# Changing a minibinder against 5-formyltetrahydrofolate cyclo-ligase

The target was 5-formyltetrahydrofolate cyclo-ligase from Brevundimonas sp.

Target sequence: GAVVALYRAMGSELDTDALALALARAGRRLCLPVVLQRDAPMIFRAWSPGEPLELDVAGCPAPLPLAEVLEPDVIVTPLLAFDAAGGRLGQGGGYYDRTFAARPDAIRIGFAYAGQQAPRLDLEDHDIRLHGVLAETGYTAFE

Starting binder sequence: EFESAEDFFEYQLEQADAAIERWGYSPEAAAEARERFIENNREKLIDLYEASQTGRPPRRRRRRQ

Modelled complex:
Amino acid sequence: GAVVALYRAMGSELDTDALALALARAGRRLCLPVVLQRDAPMIFRAWSPGEPLELDVAGCPAPLPLAEVLEPDVIVTPLLAFDAAGGRLGQGGGYYDRTFAARPDAIRIGFAYAGQQAPRLDLEDHDIRLHGVLAETGYTAFE
Amino acid sequence: EFESAEDFFEYQLEQADAAIERWGYSPEAAAEARERFIENNREKLIDLYEASQTGRPPRRRRRRQ
């Protein structure tokens, strides 16, 4: 089965707890991002709901360093806003942008409320767009 | 910054060992956890380091039966 990377919600980000339980019950392996070096792409470590977390170098909860490194097939990313062309406005820091650039074969899915859709985000040609967004209204593929 | 993939792996192993200690593993459990870390992660971490040096994506390794 596919390996799915989730995130631990911070601030106003859509919480992934229910999604994590549903994916685990469906037999998917899960992982969470880990910042190993500031300003570098993230890596991913295996994690299941209920397992312990520690802060990484960026201060984000992450699986313990002894956990298995995984390469996700699908990366679920938080966002502040998205648009119909798959544009994404993130929190800053650029970790997901760097991670997507380093892993072009991974499927990029935003996890957001439908109301976070904006009419148009001003993105540059080299900005990396989402393949789709999962919202309370269902999944929308972009293209 | 690391000078080699082996140095990067050794650093990650040190972090794993430190976490094993922080979480209070018995000596037997610690030895087993360390061995599993090496078995599961050595090649993956080497591949990740090498990808970071070339700008290419890390290789996806098939799971073994």

All structures and binding effects described here were predicted by computation, not measured.

## Step 1: I20->A and W23->R

With I20->A and W23->R in the binder's first helix, computed binding fell far below that of the starting design. I20 had rested against target L66, while W23 had touched target P52, E54 and L64 and hydrogen-bonded to E54. The variant could not be placed reliably on the target. Lost hydrophobic packing was a plausible cause, but the effects of the two changes could not be separated.

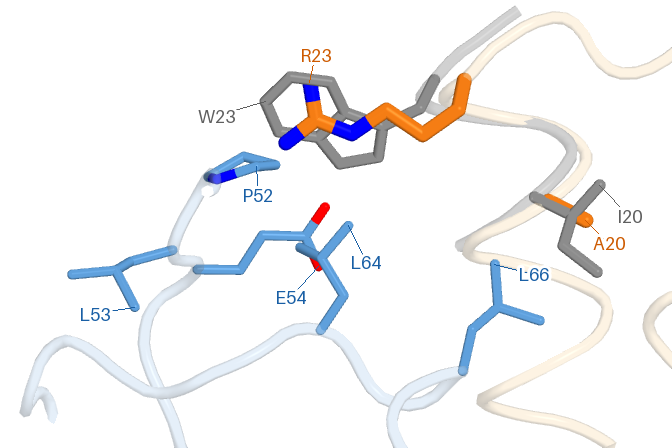
W23->R and I20->A near target P52, E54, L64 and L66, with old side chains gray, new ones orange and target residues blue. Only one of the repeated predictions is pictured each time, with dashes for its possible hydrogen bonds; some don't hold up in repeat predictions, and the text doesn't count them.

## Step 2: L48->Q

The change L48->Q, in the binder's second helix, underperformed the starting design in silico. Leucine had packed against target I43, and glutamine still reached it. A polar amide probably made a poorer partner for that hydrophobic side chain, even though the contact survived.

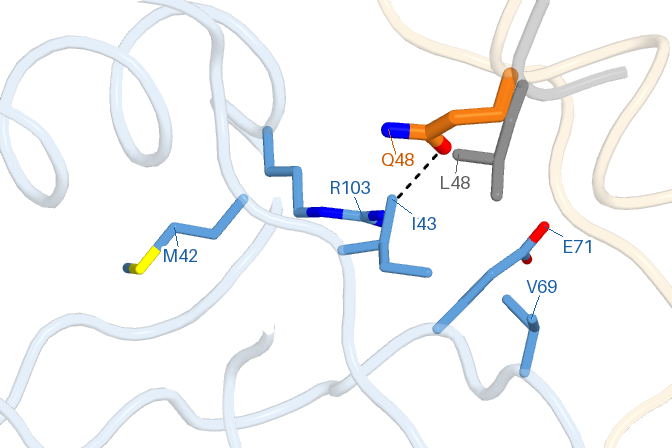
L48->Q with target I43, V69, E71 and R103.

## Step 3: L45->M and L48->A

Combining L45->M with L48->A sent computed binding sharply down. These second-helix leucines had met target V69 and I43, respectively, and without them no dependable binding pose emerged. Alanine may have been too short to cover I43, and flexible methionine may have fitted V69 less well.

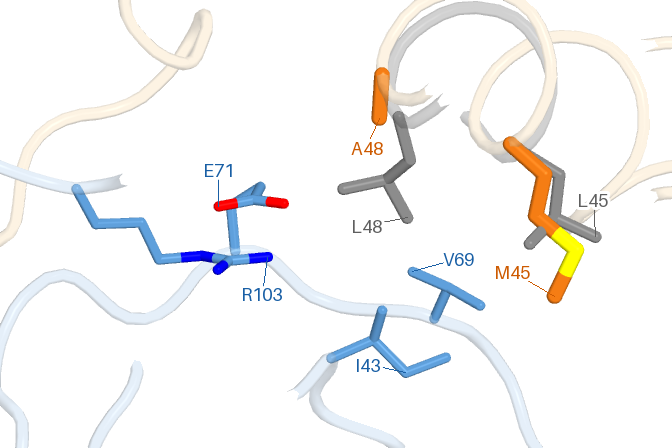
L48->A and L45->M, laid onto the earlier pose, near target I43 and V69.

## Step 4: W23->Q

On its own, W23->Q lowered computed binding. Tryptophan's packing against target P52, E54 and L64 and its hydrogen bond to E54 gave way to glancing contact with target L64 and L66. Binder A19 picked up a contact with target L66, but that evidently did not make up for the loss of the broad indole ring.

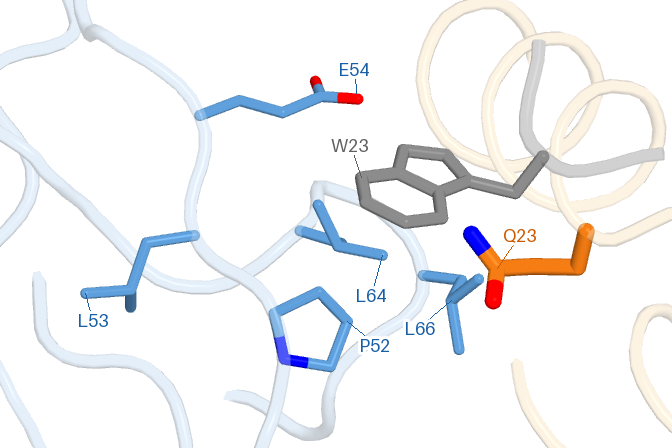
W23->Q beside target P52, E54, L64 and L66.

## Step 5: Q15->S and W23->V

The pair Q15->S and W23->V underperformed the starting design by a wide margin in silico. Binder Q15 had lain against target P65, and W23 had spanned target P52, E54 and L64. Both replacements were smaller, and valine's side chain could not hydrogen-bond to E54. Reduced coverage was a reasonable explanation, although the new complex was too uncertain to confirm it.

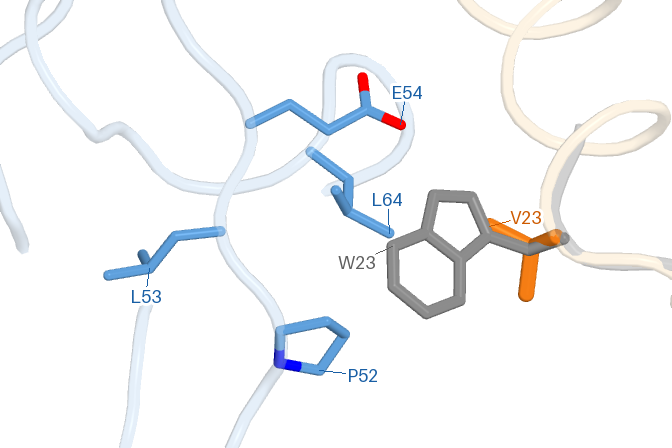
W23->V, overlaid on the earlier pose, with target P52, E54 and L64.

## Step 6: Q12->H and Y25->L

After Q12->H and Y25->L, computed binding dropped steeply. Q12, on the binder's first helix, had touched target L36 and hydrogen-bonded to target R45, whereas binder loop residue Y25 had only grazed target L66. The variant had no reliable placement. Histidine may have lacked glutamine's reach, or the loop change may have disturbed the arrangement of the helices.

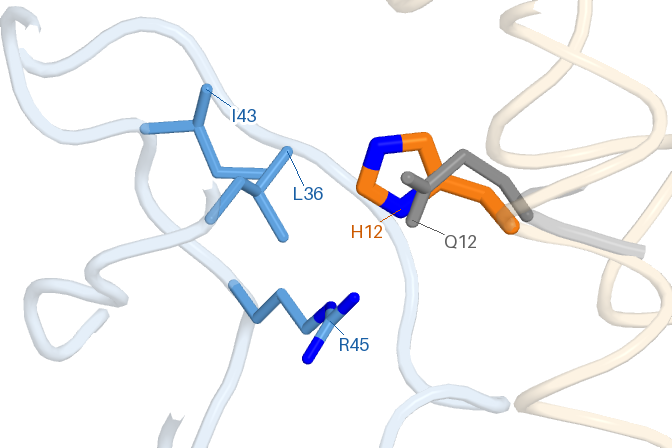
Q12->H, placed on the earlier pose, near target L36, I43 and R45.

## Step 7: N41->D and R63->E

Introducing N41->D and R63->E brought a large fall in computed binding. N41, on the binder's second helix, had hydrogen-bonded to the backbone of target A67 and V69 while packing against E68 and V69. R63, in the binder's tail, had merely brushed target G1 and V3.

The new contacts could not be predicted with confidence. Asparagine can both donate and accept hydrogen bonds, while charged aspartate only accepts them, so a broken backbone pairing was one possible cause.

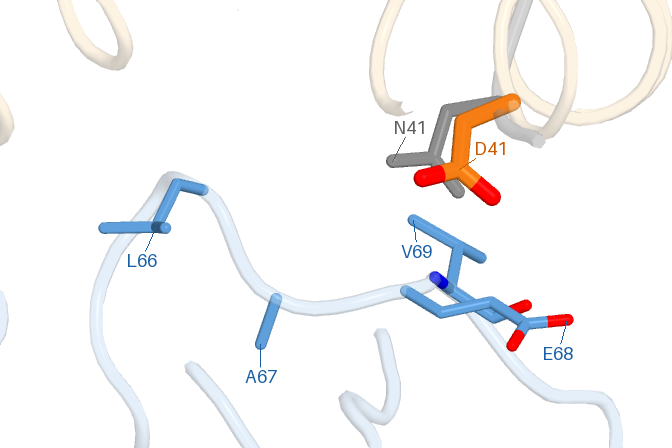
N41->D, laid onto the earlier pose, alongside target L66, A67, E68 and V69.

## Step 8: Q15->E and E32->A

The pair Q15->E and E32->A outperformed the starting design in silico, and both changes were carried forward in the best design so far. Binder E15 packed against target P65 just as glutamine had, and position 32, on the second helix, made no lasting target contact before or after. The contacts did not explain the gain. Alanine's preference for helices might have helped, but neither change was tested alone.

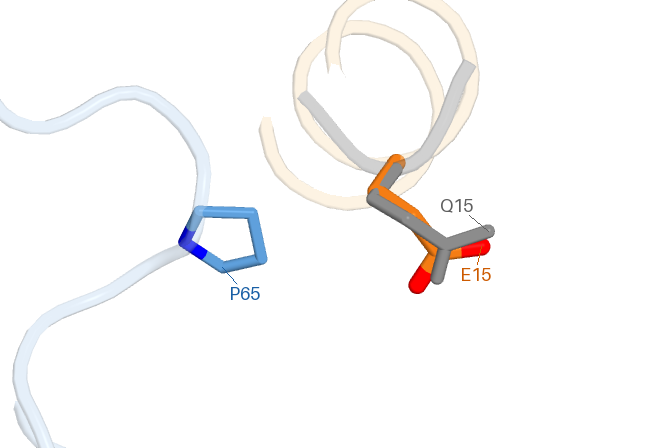
Q15->E next to target P65.

## Step 9: L48->R and R60->I

With L48->R and R60->I, the binder fell far behind the best design so far in silico. R48 still touched target I43 but brought a positive charge close to target R103. In the binder's tail, R60 had formed a salt bridge with target D73 and a hydrogen bond to the backbone of target P72, whereas I60 only skimmed target E71. Added repulsion and lost attraction could both have contributed.

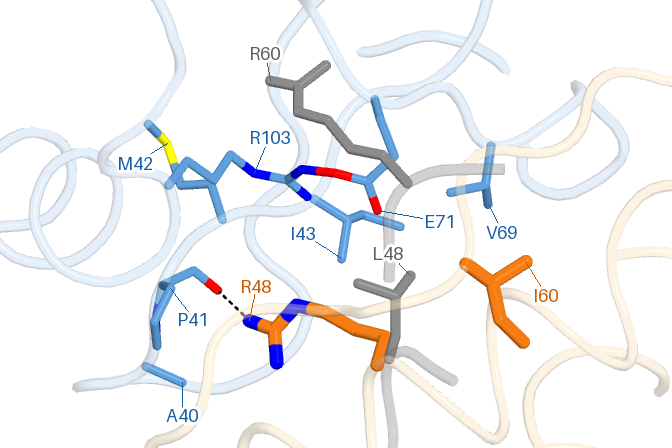
L48->R and R60->I with target residues including I43, V69, E71 and R103.

## Step 10: N41->R

The single change N41->R drove computed binding far down. Asparagine had sat against target E68 and V69, bonded to the backbone at A67 and V69, and with arginine no convincing pose was found. This isolated result suggested that the site needed a compact amide, whose hydrogen-bond geometry a long, charged side chain could not reproduce.

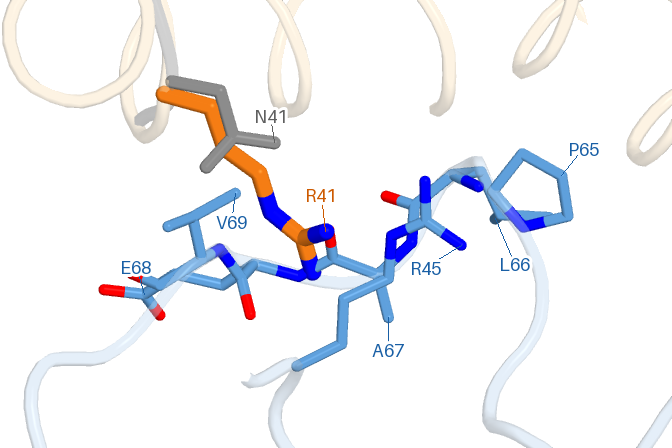
N41->R, overlaid on the earlier pose, near target R45, A67, E68 and V69.

## Step 11: W23->R and N40->L

When W23->R was paired with N40->L, computed binding went up, and both changes joined the best design so far. Binder W23 had packed against target P52 and L64 and hydrogen-bonded to E54, whereas R23 only brushed target P52, L64 and L66. On the second helix, L40 kept asparagine's contact with target E68.

These contacts offered no clear reason for the gain. Leucine favors helices more than asparagine does and may have steadied the segment carrying binder N41, but neither change could be credited alone. The result did show that R23, also present in step 1, was acceptable in a different sequence that retained I20.

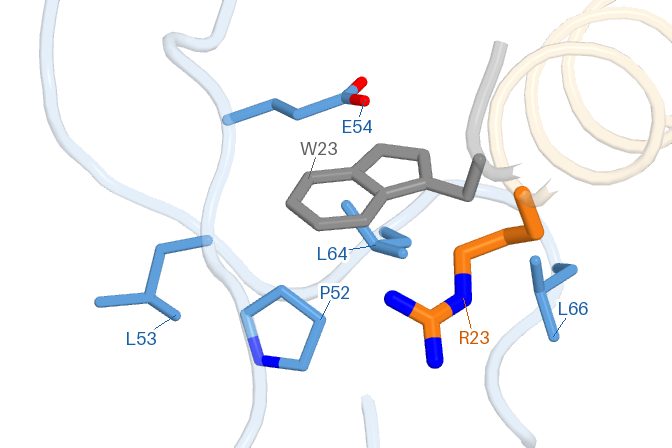
W23->R with target P52, E54, L64 and L66.

## Step 12: A16->R and R62->V

A variant carrying A16->R and R62->V heavily underperformed the best design so far in silico. A16, on the binder's first helix, had nestled against target L66, while tail residue R62 had made only faint contact with target V3 and E71. The variant's position on the target was unresolved. Arginine may have been too bulky for a space that had held alanine's methyl group.

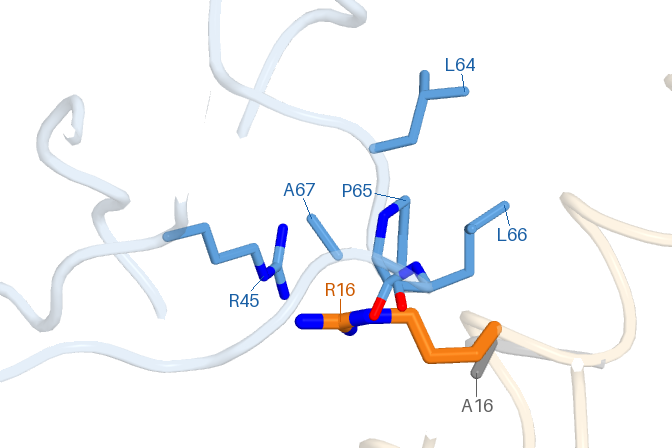
A16->R, placed on the earlier pose, near target R45, L64, P65 and L66.

## Step 13: E15->K and A16->R

Making E15->K and A16->R together cut computed binding sharply. The original binder residues had contacted target P65 and L66, respectively, and no trustworthy pose remained. A second large loss involving A16->R strengthened the suspicion of crowding, although the charge reversal at binder position 15 could also have mattered.

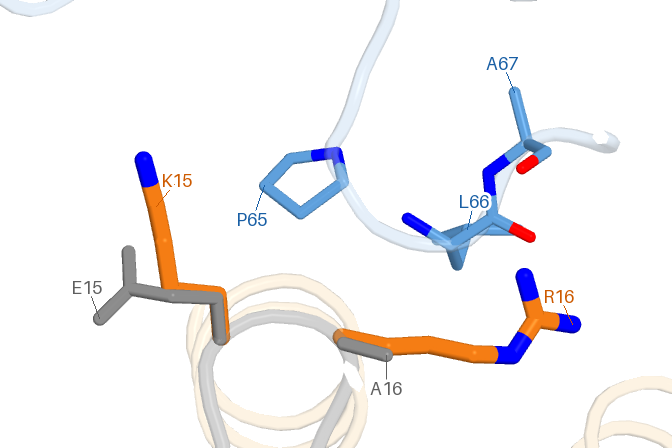
A16->R and E15->K, laid onto the earlier pose, beside target P65, L66 and A67.

## Step 14: R61->F

The tail change R61->F raised computed binding and was kept in the best design so far. Neither arginine nor phenylalanine held a steady contact with the target. Elsewhere, binder P58 gained packing against target R103, while binder Q12 lost its hydrogen bond to target R45. The benefit seemed indirect, perhaps because removing a charge from the arginine-rich tail let it settle differently.

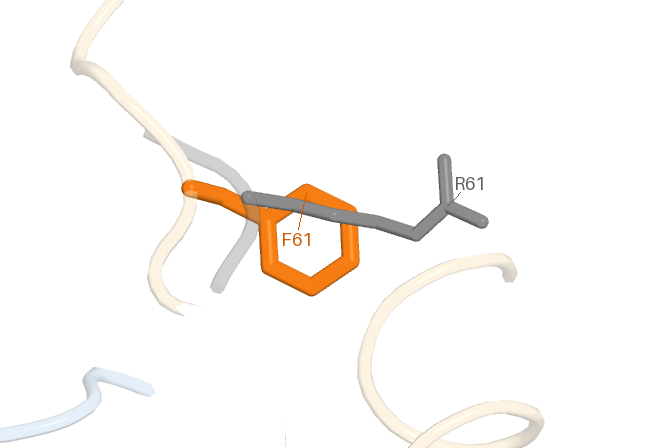
R61->F, with no target residue close enough to be drawn.

## Step 15: Q12->W and I20->V

With Q12->W and I20->V, computed binding went down a long way. Binder Q12 had contacted target L36 and binder I20 had contacted target L66, but the variant gave no reliable complex to compare. Tryptophan may have crowded its site, or valine may have fallen short of L66. As in step 1, a smaller residue at position 20 accompanied a large loss without being tested alone.

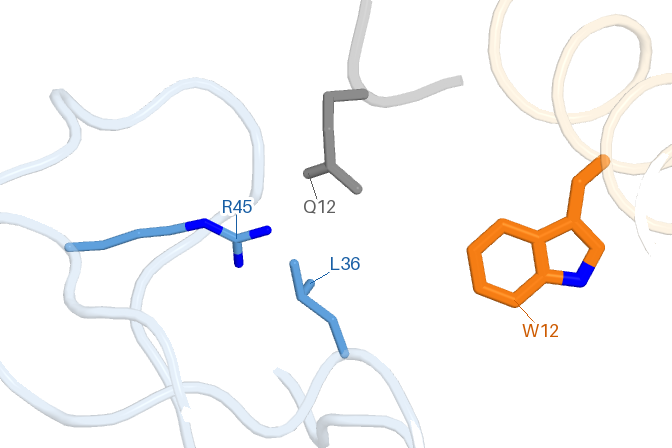
Q12->W, overlaid on the earlier pose, with target L36 and R45.

## Step 16: N41->K and L48->K

The combination of N41->K and L48->K greatly underperformed the best design so far in silico. It replaced both the amide that had bonded to the backbone of target A67 and V69 and the leucine that had covered target I43, leaving the binding pose uncertain. Lysine was plausibly a poor match for either role, in line with the earlier changes at these positions.

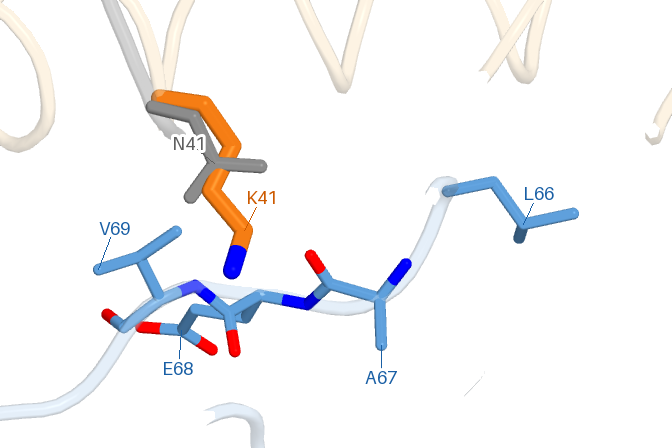
N41->K, placed on the earlier pose, alongside target L66, A67, E68 and V69.

## Step 17: L48->K

By itself, L48->K produced a large drop in computed binding. Lysine kept leucine's contact with target I43 and added a salt bridge to target E71, but it also lay near the positive charge of target R103. In the binder's tail, P57 lost its packing against target P104, and P58 lost its packing against target E71 and R103. Binder Q12 regained its hydrogen bond to target R45.

The new polar contacts were apparently outweighed by repulsion, a poorer hydrophobic match and the loosened tail.

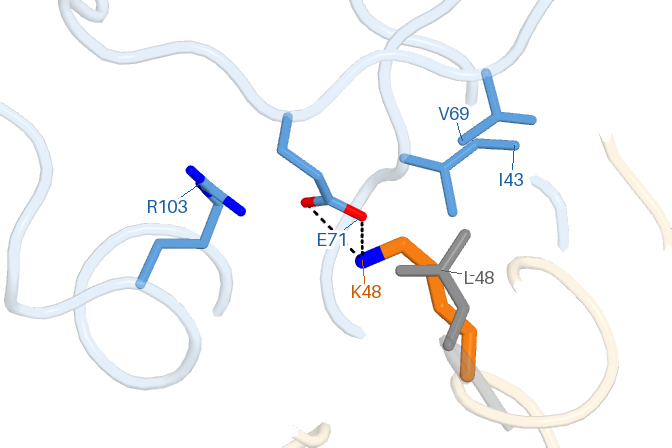
L48->K among target I43, V69, E71 and R103.

## The final design

The best design overall came from step 14 and carried Q15->E, W23->R, E32->A, N40->L and R61->F. It far outperformed the starting design in silico, and its interface was predicted with confidence.

Final binder sequence: EFESAEDFFEYQLEEADAAIERRGYSPEAAAAARERFIELNREKLIDLYEASQTGRPPRRFRRRQ

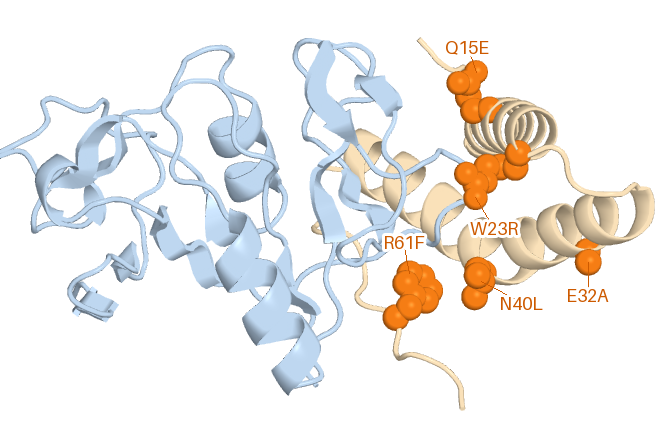
The whole final complex, with the target pale blue, the binder pale orange and side chains that differ from the start as orange spheres.

## What this target wants from a binder

The predictions favored two helices gripping the target loop from L64 to V69. Binder A16, I20 and F37 gathered around target L66, binder E15 and A19 met target P65, and binder L45 covered target V69. On either side, binder F8 and Q12 touched target L36, and tail prolines P57 and P58 lay against target P104 and R103. Binder R22, K44 and R60 supplied positive partners for target E54, E68 and D73, respectively.

The clearest predicted preferences were for asparagine at binder position 41, hydrogen-bonded to the target backbone, and hydrophobic leucine at position 48, against target I43. Paired changes also pointed, less firmly, to a small residue at binder position 16, isoleucine at 20 and glutamine at 12. Position 23 was less clear-cut: tryptophan did better than glutamine, yet arginine was accommodated alongside L40.

The predictions argued against charged replacements for binder N41 and against polar or positive residues at position 48, close to target R103, even when a new salt bridge formed. The designs they favored kept those central contacts and varied other positions, including some with no steady target contact.